The target was archaemetzincin from Desulfurococcaceae.

Target sequence: MTRIILVPLTSYGVLEYLDALSEAIREAFEKSGVRVELTTWSEVVKPPIKCFSWERRQYLANCVADYLHSTIRLAGVDDDTVILGIGYLDGFEEDFNFIFGLALKNTRTAVVFTKRLKPEFYGQPPDFNLYFERLVKECVHELGHLAGLDHCITPGCVMNYSNDILGVDSKSRFFCEKCSLAIKHYMSSTK

Starting minibinder sequence: GFADLPPPQQNLRAFDLIQMILYGDYSAAGRARLEAMLEELAIIIQARNAENARRRRLGLPTDDD

Backbone model:
Amino acid sequence: MTRIILVPLTSYGVLEYLDALSEAIREAFEKSGVRVELTTWSEVVKPPIKCFSWERRQYLANCVADYLHSTIRLAGVDDDTVILGIGYLDGFEEDFNFIFGLALKNTRTAVVFTKRLKPEFYGQPPDFNLYFERLVKECVHELGHLAGLDHCITPGCVMNYSNDILGVDSKSRFFCEKCSLAIKHYMSSTK
Amino acid sequence: GFADLPPPQQNLRAFDLIQMILYGDYSAAGRARLEAMLEELAIIIQARNAENARRRRLGLPTDDD
Repeated sequence: MTRIILVPLTSYGVLEYLDALSEAIREAFEKSGVRVELTTWSEVVKPPIKCFSWERRQYLANCVADYLHSTIRLAGVDDDTVILGIGYLDGFEEDFNFIFGLALKNTRTAVVFTKRLKPEFYGQPPDFNLYFERLVKECVHELGHLAGLDHCITPGCVMNYSNDILGVDSKSRFFCEKCSLAIKHYMSSTK
Repeated sequence: GFADLPPPQQNLRAFDLIQMILYGDYSAAGRARLEAMLEELAIIIQARNAENARRRRLGLPTDDD
């Protein structure tokens, strides 16, 4: 995995931070000894309403990810390029009340839902630094899955499984030593 | 009304309303109005989805967007 396209799924809560987010993601991979090339898609790719659960008021994550993958590949982006969608949305998946993101390895596509990363969601005051840190952690986590990593039990590793915001806040934005070695191996091989 | 819009425009309007409700700084009355508009559109879209599902089971054409 050497090329990553960041795709905004909404204007709000994403566009103003994409450059800073790209830099933070690149730095997280570079700390593990891996160089990645990030670019930003020029348009907002709005999830189709068929992905929206009217009862839950949430988007089905695999539906959004499949749509994103098809849209970007149809626009001529090769299969080797990793796609990461980011949107101020609330997501869910089968058997989960919500999720922060989903990675589909077979399509090299991941999505991150940012509504529950905002401090305001939990009744707290706005806090850009906390929101941004959470964004970086979740993006790096999903990209780690696309790079071949499973969940990790090493304390503080970004690949720790986190099913709530306390879990996200308890880990760093960086891969542990074992995950760093694994990524270097996977990404120095063919993609 | 919403029922007069073609299906792709109904879908786009629904996405916009959902985003407005999530981001809007509206009074309680203003938010209630946006929610009522979204509920109306949800009924229309869900009725269309149900009819398309029935037609698929029968091998008939659908008006999917």

All structures and binding effects described here are computational predictions that would need testing in the laboratory.

## Variant 1: L38I

The starting design served as the current lead. In its second helix, L38I replaced a leucine that rested against target Trp54. Predicted binding was weaker, and the variant could not be placed reliably on the target. Isoleucine has the same volume as leucine but branches closer to the backbone, so it may have fitted the helix or the flat tryptophan ring less well.

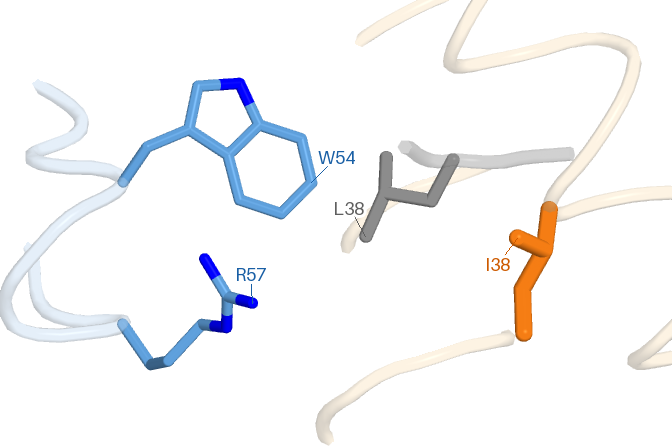
L38I is shown with target Trp54 and Arg57, with the old side chain in gray, the new one in orange and target residues in blue. Each close-up shows one of several predicted models, with close polar atoms joined by dashes; a bond that most other predictions lack is treated as absent in the text.

## Variant 2: N11L

Binder Asn11, in the first helix, touched target Ile49, and N11L exchanged its polar amide for a hydrocarbon group. The variant scored below the current lead, with no dependable model of the complex. Leucine would ordinarily suit an isoleucine neighbor, so the original contact did not explain the result.

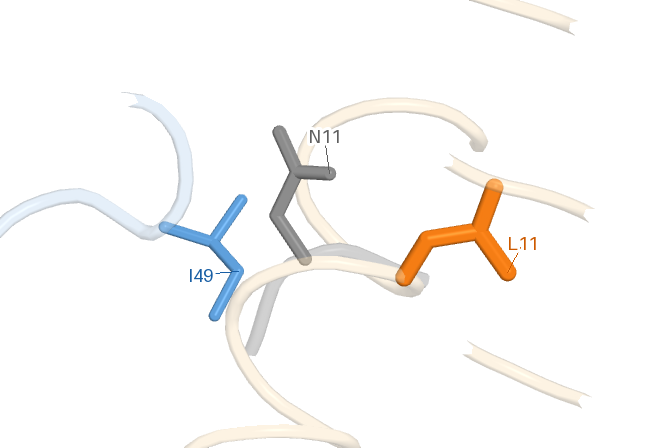
N11L is shown near target Ile49, with the variant superimposed on the earlier design's pose.

## Variant 3: I45W

I45W put a large aromatic ring in the second helix, where binder Ile45 lay against target Trp54. Predicted binding was essentially unchanged, and the replacement was not kept.

Trp45 touched both Ile49 and Trp54 of the target. Binder Phe15, Ile18 and Leu38 gained contacts with target Leu89, Trp54 and Arg57, respectively, while binder Gln46 lost its contact with Trp54. The site apparently had room for the ring, but the additional contacts brought no net benefit.

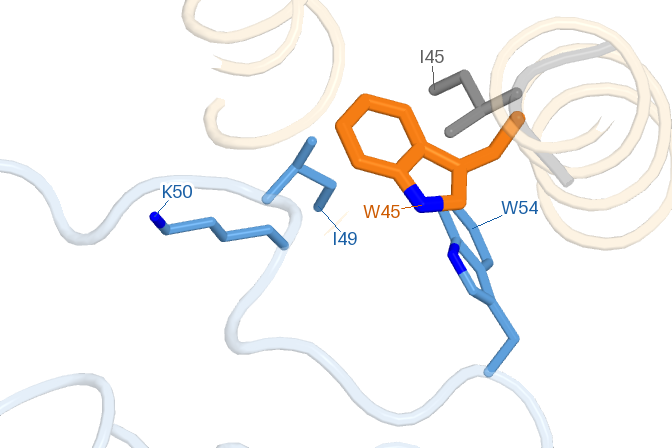
I45W is shown with target Ile49, Lys50 and Trp54.

## Variant 4: I18Y/E35R

I18Y/E35R altered both helices. Binder Ile18, in the first, packed against target Phe52, and binder Glu35, in the second, formed a salt bridge with target Arg57. The pair was expected to reduce affinity greatly, and the bound arrangement became uncertain. Tyrosine may have crowded Phe52, while arginine would have put a positive charge beside another. This variant alone could not separate the two effects.

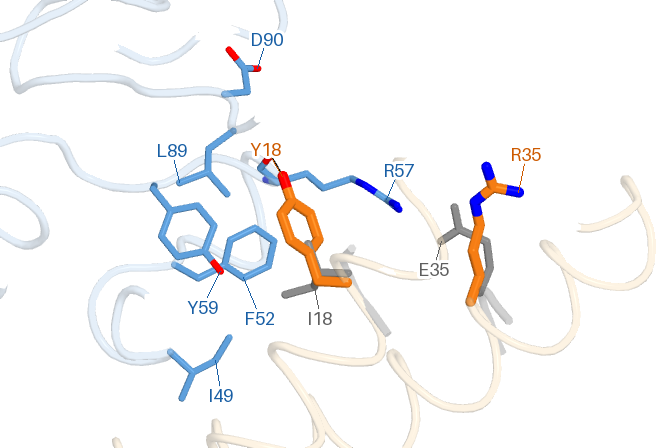
I18Y/E35R is shown with target Ile49, Phe52, Arg57, Tyr59, Leu89 and Asp90.

## Variant 5: I21A/Y23W

I21A/Y23W shortened one side chain in the first helix and enlarged another. Binder Ile21 only grazed target Arg57, whereas binder Tyr23 lay against target Tyr12 and Tyr88 and hydrogen-bonded to the backbone of Tyr88. The combination was expected to hurt binding, and it yielded no trustworthy set of contacts. Loss of the tyrosine hydroxyl was a plausible cause, although neither replacement was tested alone.

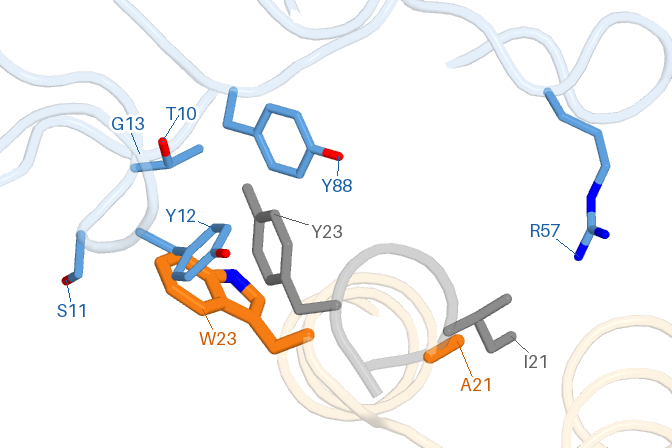
I21A/Y23W is overlaid on the earlier design's pose, with target residues including Tyr12, Arg57 and Tyr88.

## Variant 6: F15K

Binder Phe15, in the first helix, nestled against target Lys46, Pro47 and Tyr59. F15K replaced its ring with a flexible, positively charged chain. Predicted binding was weaker, and the binder's position was poorly defined. Lysine probably could not reproduce the broad nonpolar face that phenylalanine offered to the proline and tyrosine rings.

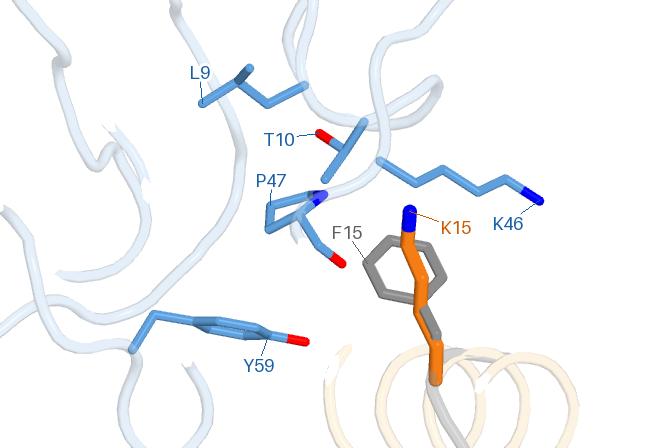
F15K is superimposed on the earlier design's pose beside target Leu9, Thr10, Lys46, Pro47 and Tyr59.

## Variant 7: I18L

I18L moved the branch point of binder Ile18, the first-helix partner of target Phe52. This variant scored below the current lead and gave no reliable bound structure. Because size and hydrophobicity were nearly preserved, the result suggested that the position depended on the particular shape of isoleucine.

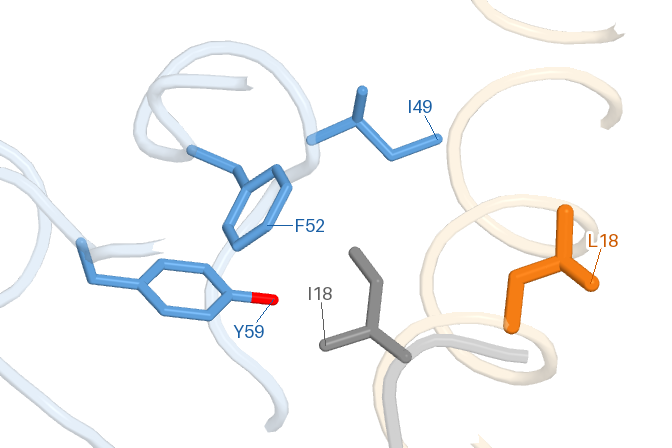
I18L is shown with target Ile49, Phe52 and Tyr59.

## Variant 8: F15D

F15D introduced a short acidic side chain where binder Phe15 met target Lys46, Pro47 and Tyr59. The replacement was expected to reduce affinity, and new contacts could not be assigned with confidence. Aspartate might in principle have paired with Lys46. With both charges now disfavored, however, the likelier requirement was nonpolar packing by the ring.

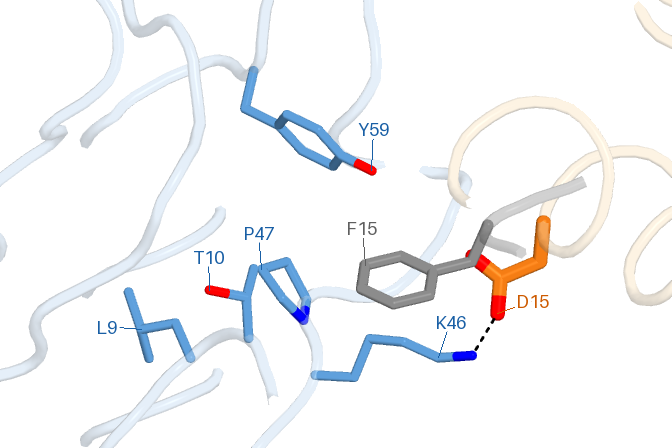
F15D is shown with target Leu9, Thr10, Lys46, Pro47 and Tyr59.

## Variant 9: A14M/I21A

A14M/I21A changed two residues of the first helix: Ala14, which touched target Ile49, and Ile21, which brushed target Arg57. The variant scored about level with the current lead and was not carried forward.

Met14 retained the contact with Ile49, while Ala21 had no persistent partner. Binder Leu12, Phe15 and Ile18 picked up contacts with target Lys46, Leu89 and Trp54, respectively, and binder Gln46 lost Trp54. Unless the two replacements offset each other, Ile21 contributed little, which pointed toward Y23W as the more likely liability in variant 5.

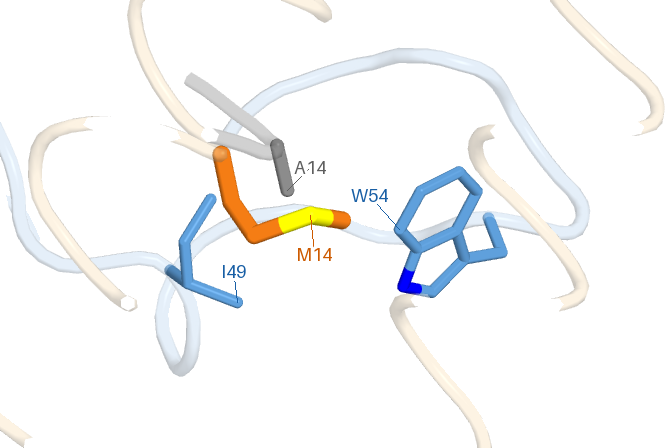
A14M is shown with target Ile49 and Trp54.

## Variant 10: I18W

I18W placed the largest aromatic side chain at binder position 18, where isoleucine contacted target Phe52. The change was expected to hurt binding, and no well-defined complex emerged. Although aromatic rings can pack favorably together, the rigid indole probably did not fit a space suited to isoleucine.

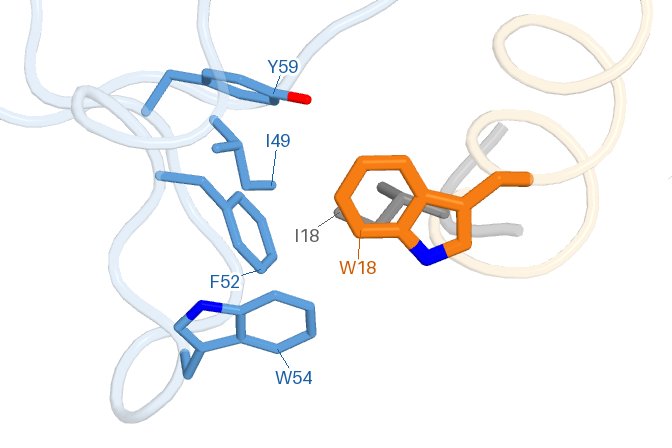
I18W is shown with target Ile49, Phe52, Trp54 and Tyr59.

## Variant 11: A14L

A14L enlarged binder Ala14, whose methyl group sat against target Ile49. Predicted binding was weaker than for the current lead, and the docking was uncertain. Size alone was an unlikely explanation, since methionine had been tolerated alongside I21A. An unbranched methionine may have bent around an obstacle that the forked leucine could not avoid.

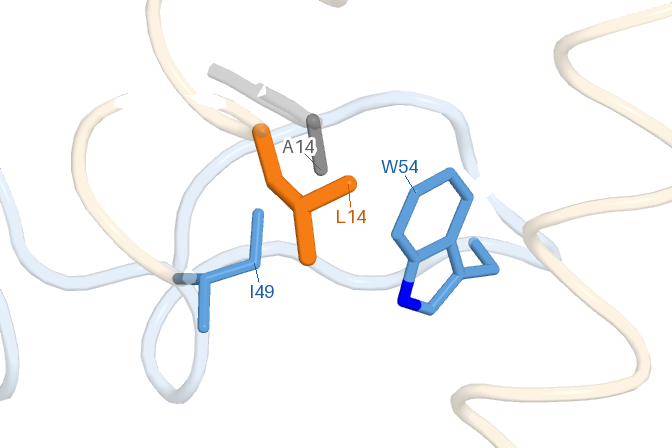
A14L is shown with target Ile49 and Trp54.

## Variant 12: I18Y

I18Y was next made alone, changing the binder residue beside target Phe52 while retaining binder Glu35. It scored far below the current lead, again without a dependable placement. Tyrosine was therefore sufficient for a large predicted loss like that of variant 4, and the effect of E35R remained unknown. Leucine, tryptophan and tyrosine had all fallen short, consistent with a close steric fit around Ile18.

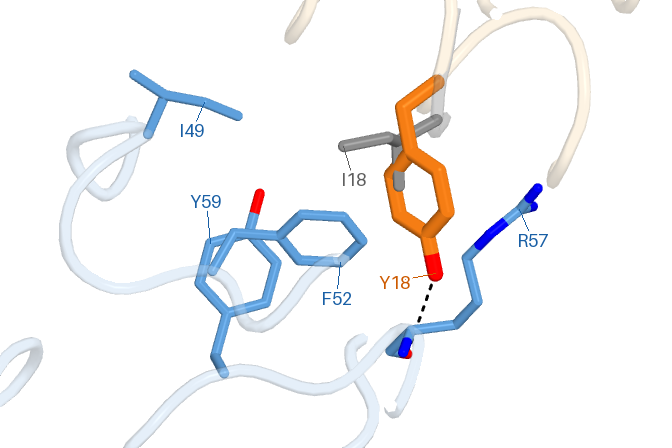
I18Y is shown with target Ile49, Phe52, Arg57 and Tyr59.

## Variant 13: Q19L/Y23M

Q19L/Y23M removed two polar groups from the first helix. Binder Gln19 lightly touched target Thr10, Tyr88 and Leu89, and binder Tyr23 contacted target Tyr12 and Tyr88, hydrogen-bonding to the latter's backbone. Predicted binding was much weaker, and the interface could not be modelled reliably. This region may have needed aromatic packing or hydrogen bonds that leucine and methionine could not supply, but the loss could not be assigned to either replacement.

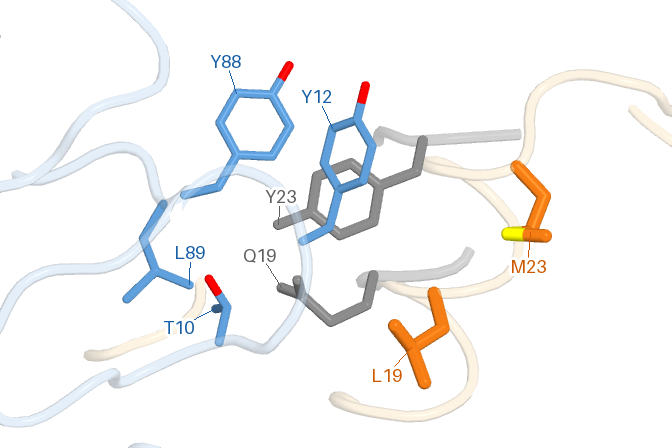
Q19L/Y23M is overlaid on the earlier design's pose with target Thr10, Tyr12, Tyr88 and Leu89.

## Variant 14: L22D

Binder Leu22, in the first helix, leaned against target Lys115. L22D exchanged it for a shorter, negatively charged residue. The replacement was expected to enhance affinity greatly, and the variant became the current lead.

Asp22 still packed against Lys115, but it also formed a salt bridge with that residue and made a backbone hydrogen bond to target Tyr88. Leucine could complement only the hydrocarbon stem of lysine. Aspartate could engage the charged tip, which, together with the new hydrogen bond, probably accounted for the gain.

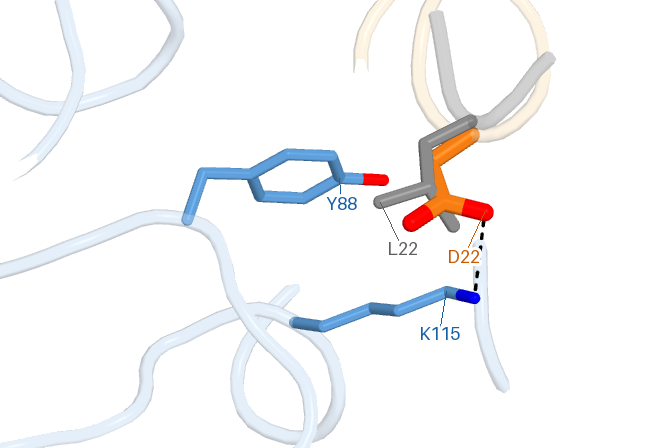
L22D is shown with target Tyr88 and Lys115.

## Variant 15: Q9E/A42R

Q9E/A42R was added to the design carrying Asp22. Binder Gln9 had no lasting contact with the target, and Ala42, in the second helix, touched target Trp54. The variant scored above the current lead, and both replacements were carried forward.

Glu9 likewise had no regular partner, while Arg42 lay against Trp54. Binder Gln19 gained a contact with target Tyr12, and binder Tyr23 with target Gly13, although binder Ile45 loosened from Trp54. Arginine can cover more of an aromatic face than alanine, and glutamate might have favored the lysine-rich site from a distance. Their separate contributions were unresolved.

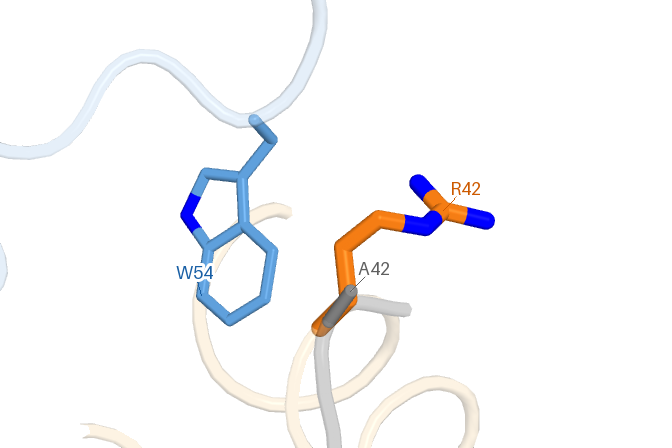
A42R is shown with target Trp54.

## Variant 16: D22E/I45E

D22E/I45E placed a glutamate in each helix. Binder Asp22 had packed and formed a salt bridge with target Lys115 and made a backbone hydrogen bond to target Tyr88, while binder Ile45 only skimmed target Trp54. The pair was expected to hurt binding severely and was not retained.

Glu22 kept the salt bridge but lost the packing and the hydrogen bond. Binder Gln19 also lost its contacts with target Thr10 and Tyr12 and its hydrogen bond to the Tyr88 backbone. Glu45 touched target Ile49 and Trp54 and hydrogen-bonded to the latter. The extra methylene at position 22 may have displaced neighboring interactions, or a charge at position 45 may have been costly beside nonpolar residues.

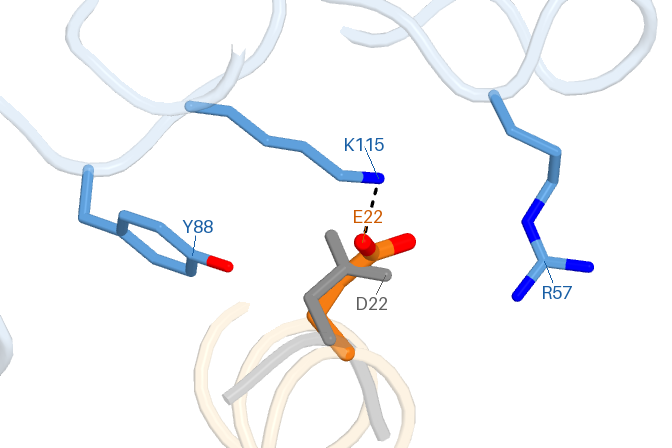
D22E is shown with target Arg57, Tyr88 and Lys115.

## Variant 17: N49W

N49W replaced binder Asn49, a second-helix residue with no sustained target contact. Predicted binding was stronger, and this variant became the current lead. The binder's new Trp49 reached target Ile49, Lys50 and Trp54. Its broad ring probably extended the interface over nonpolar surface that the small, polar asparagine had left uncovered.

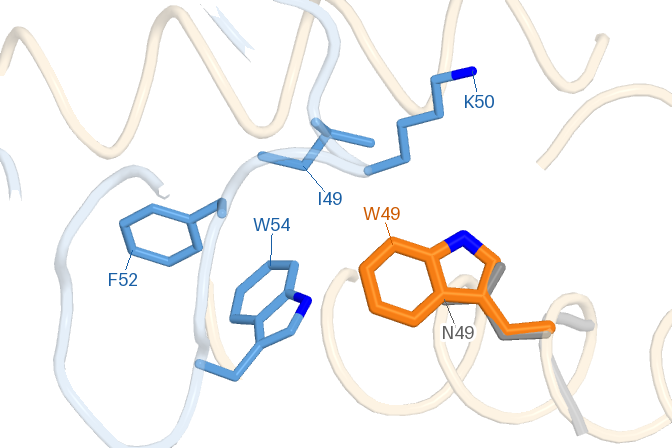
N49W is shown with target Ile49, Lys50, Phe52 and Trp54.

## Variant 18: Q19R

In the current lead, Gln19 of the first helix contacted target Thr10 and Tyr12 and hydrogen-bonded to the backbone of target Tyr88. Q19R made this side chain longer and positively charged. It was expected to reduce affinity sharply, so glutamine was retained.

Arg19 kept only the Thr10 contact. Binder Met20 lost target Tyr12, binder Tyr23 lost target Gly13, and binder Asp22 lost its backbone hydrogen bond to Tyr88. These wider losses suggested that arginine had disturbed a group of interdependent contacts.

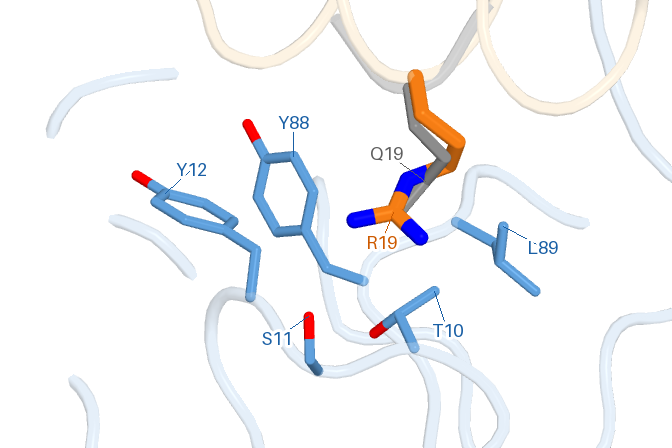
Q19R is shown with target Thr10, Ser11, Tyr12, Tyr88 and Leu89.

## The final design

The best design overall was variant 17, which carried Q9E/L22D/A42R/N49W. Its predicted binding was much stronger than that of the starting design, and its interface was modelled with confidence.

Final sequence: GFADLPPPEQNLRAFDLIQMIDYGDYSAAGRARLEAMLEELRIIIQARWAENARRRRLGLPTDDD

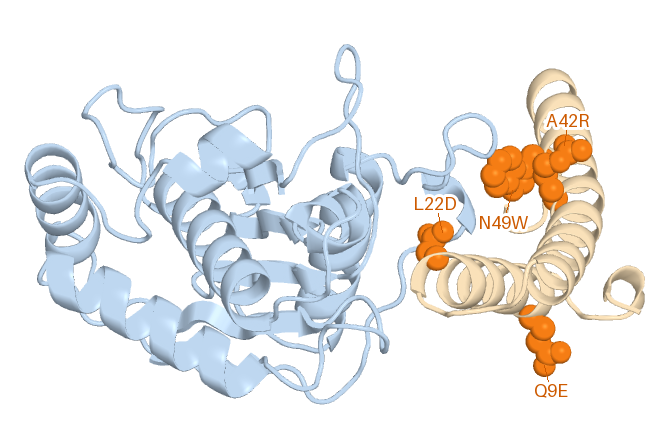
The final complex is shown with the target in pale blue, the binder in pale orange and the side chains that differ from the start as orange spheres.

## What the predictions favored

On the binder's first helix, the predictions favored closely fitted nonpolar side chains: aromatic Phe15 against target Lys46, Pro47, Tyr59 and Leu89, and Ile18 against target Phe52. Small Asn11 and Ala14 suited target Ile49. Further along, the preference was for precise polar chemistry, with the amide of binder Gln19 bonding to the target Tyr88 backbone and the short acid Asp22 pairing with target Lys115. Binder Tyr23 supplied a ring against target Tyr12, Gly13 and Tyr88.

On the second helix, the favored design surrounded target Trp54 with Leu38, Arg42, Ile45, Gln46 and a large aromatic residue at position 49. Binder Asp16 and Glu35 formed salt bridges with target Lys46 and Arg57, although neither was tested in isolation.

The predictions argued against charge at binder position 15, leucine or large rings at 18, leucine at 11 or 14, arginine at 19 and isoleucine at 38. They also disfavored D22E/I45E and both pairs that removed Tyr23. Added bulk was best placed where it reached uncovered target surface, while established contacts generally called for a close match of shape, length and charge.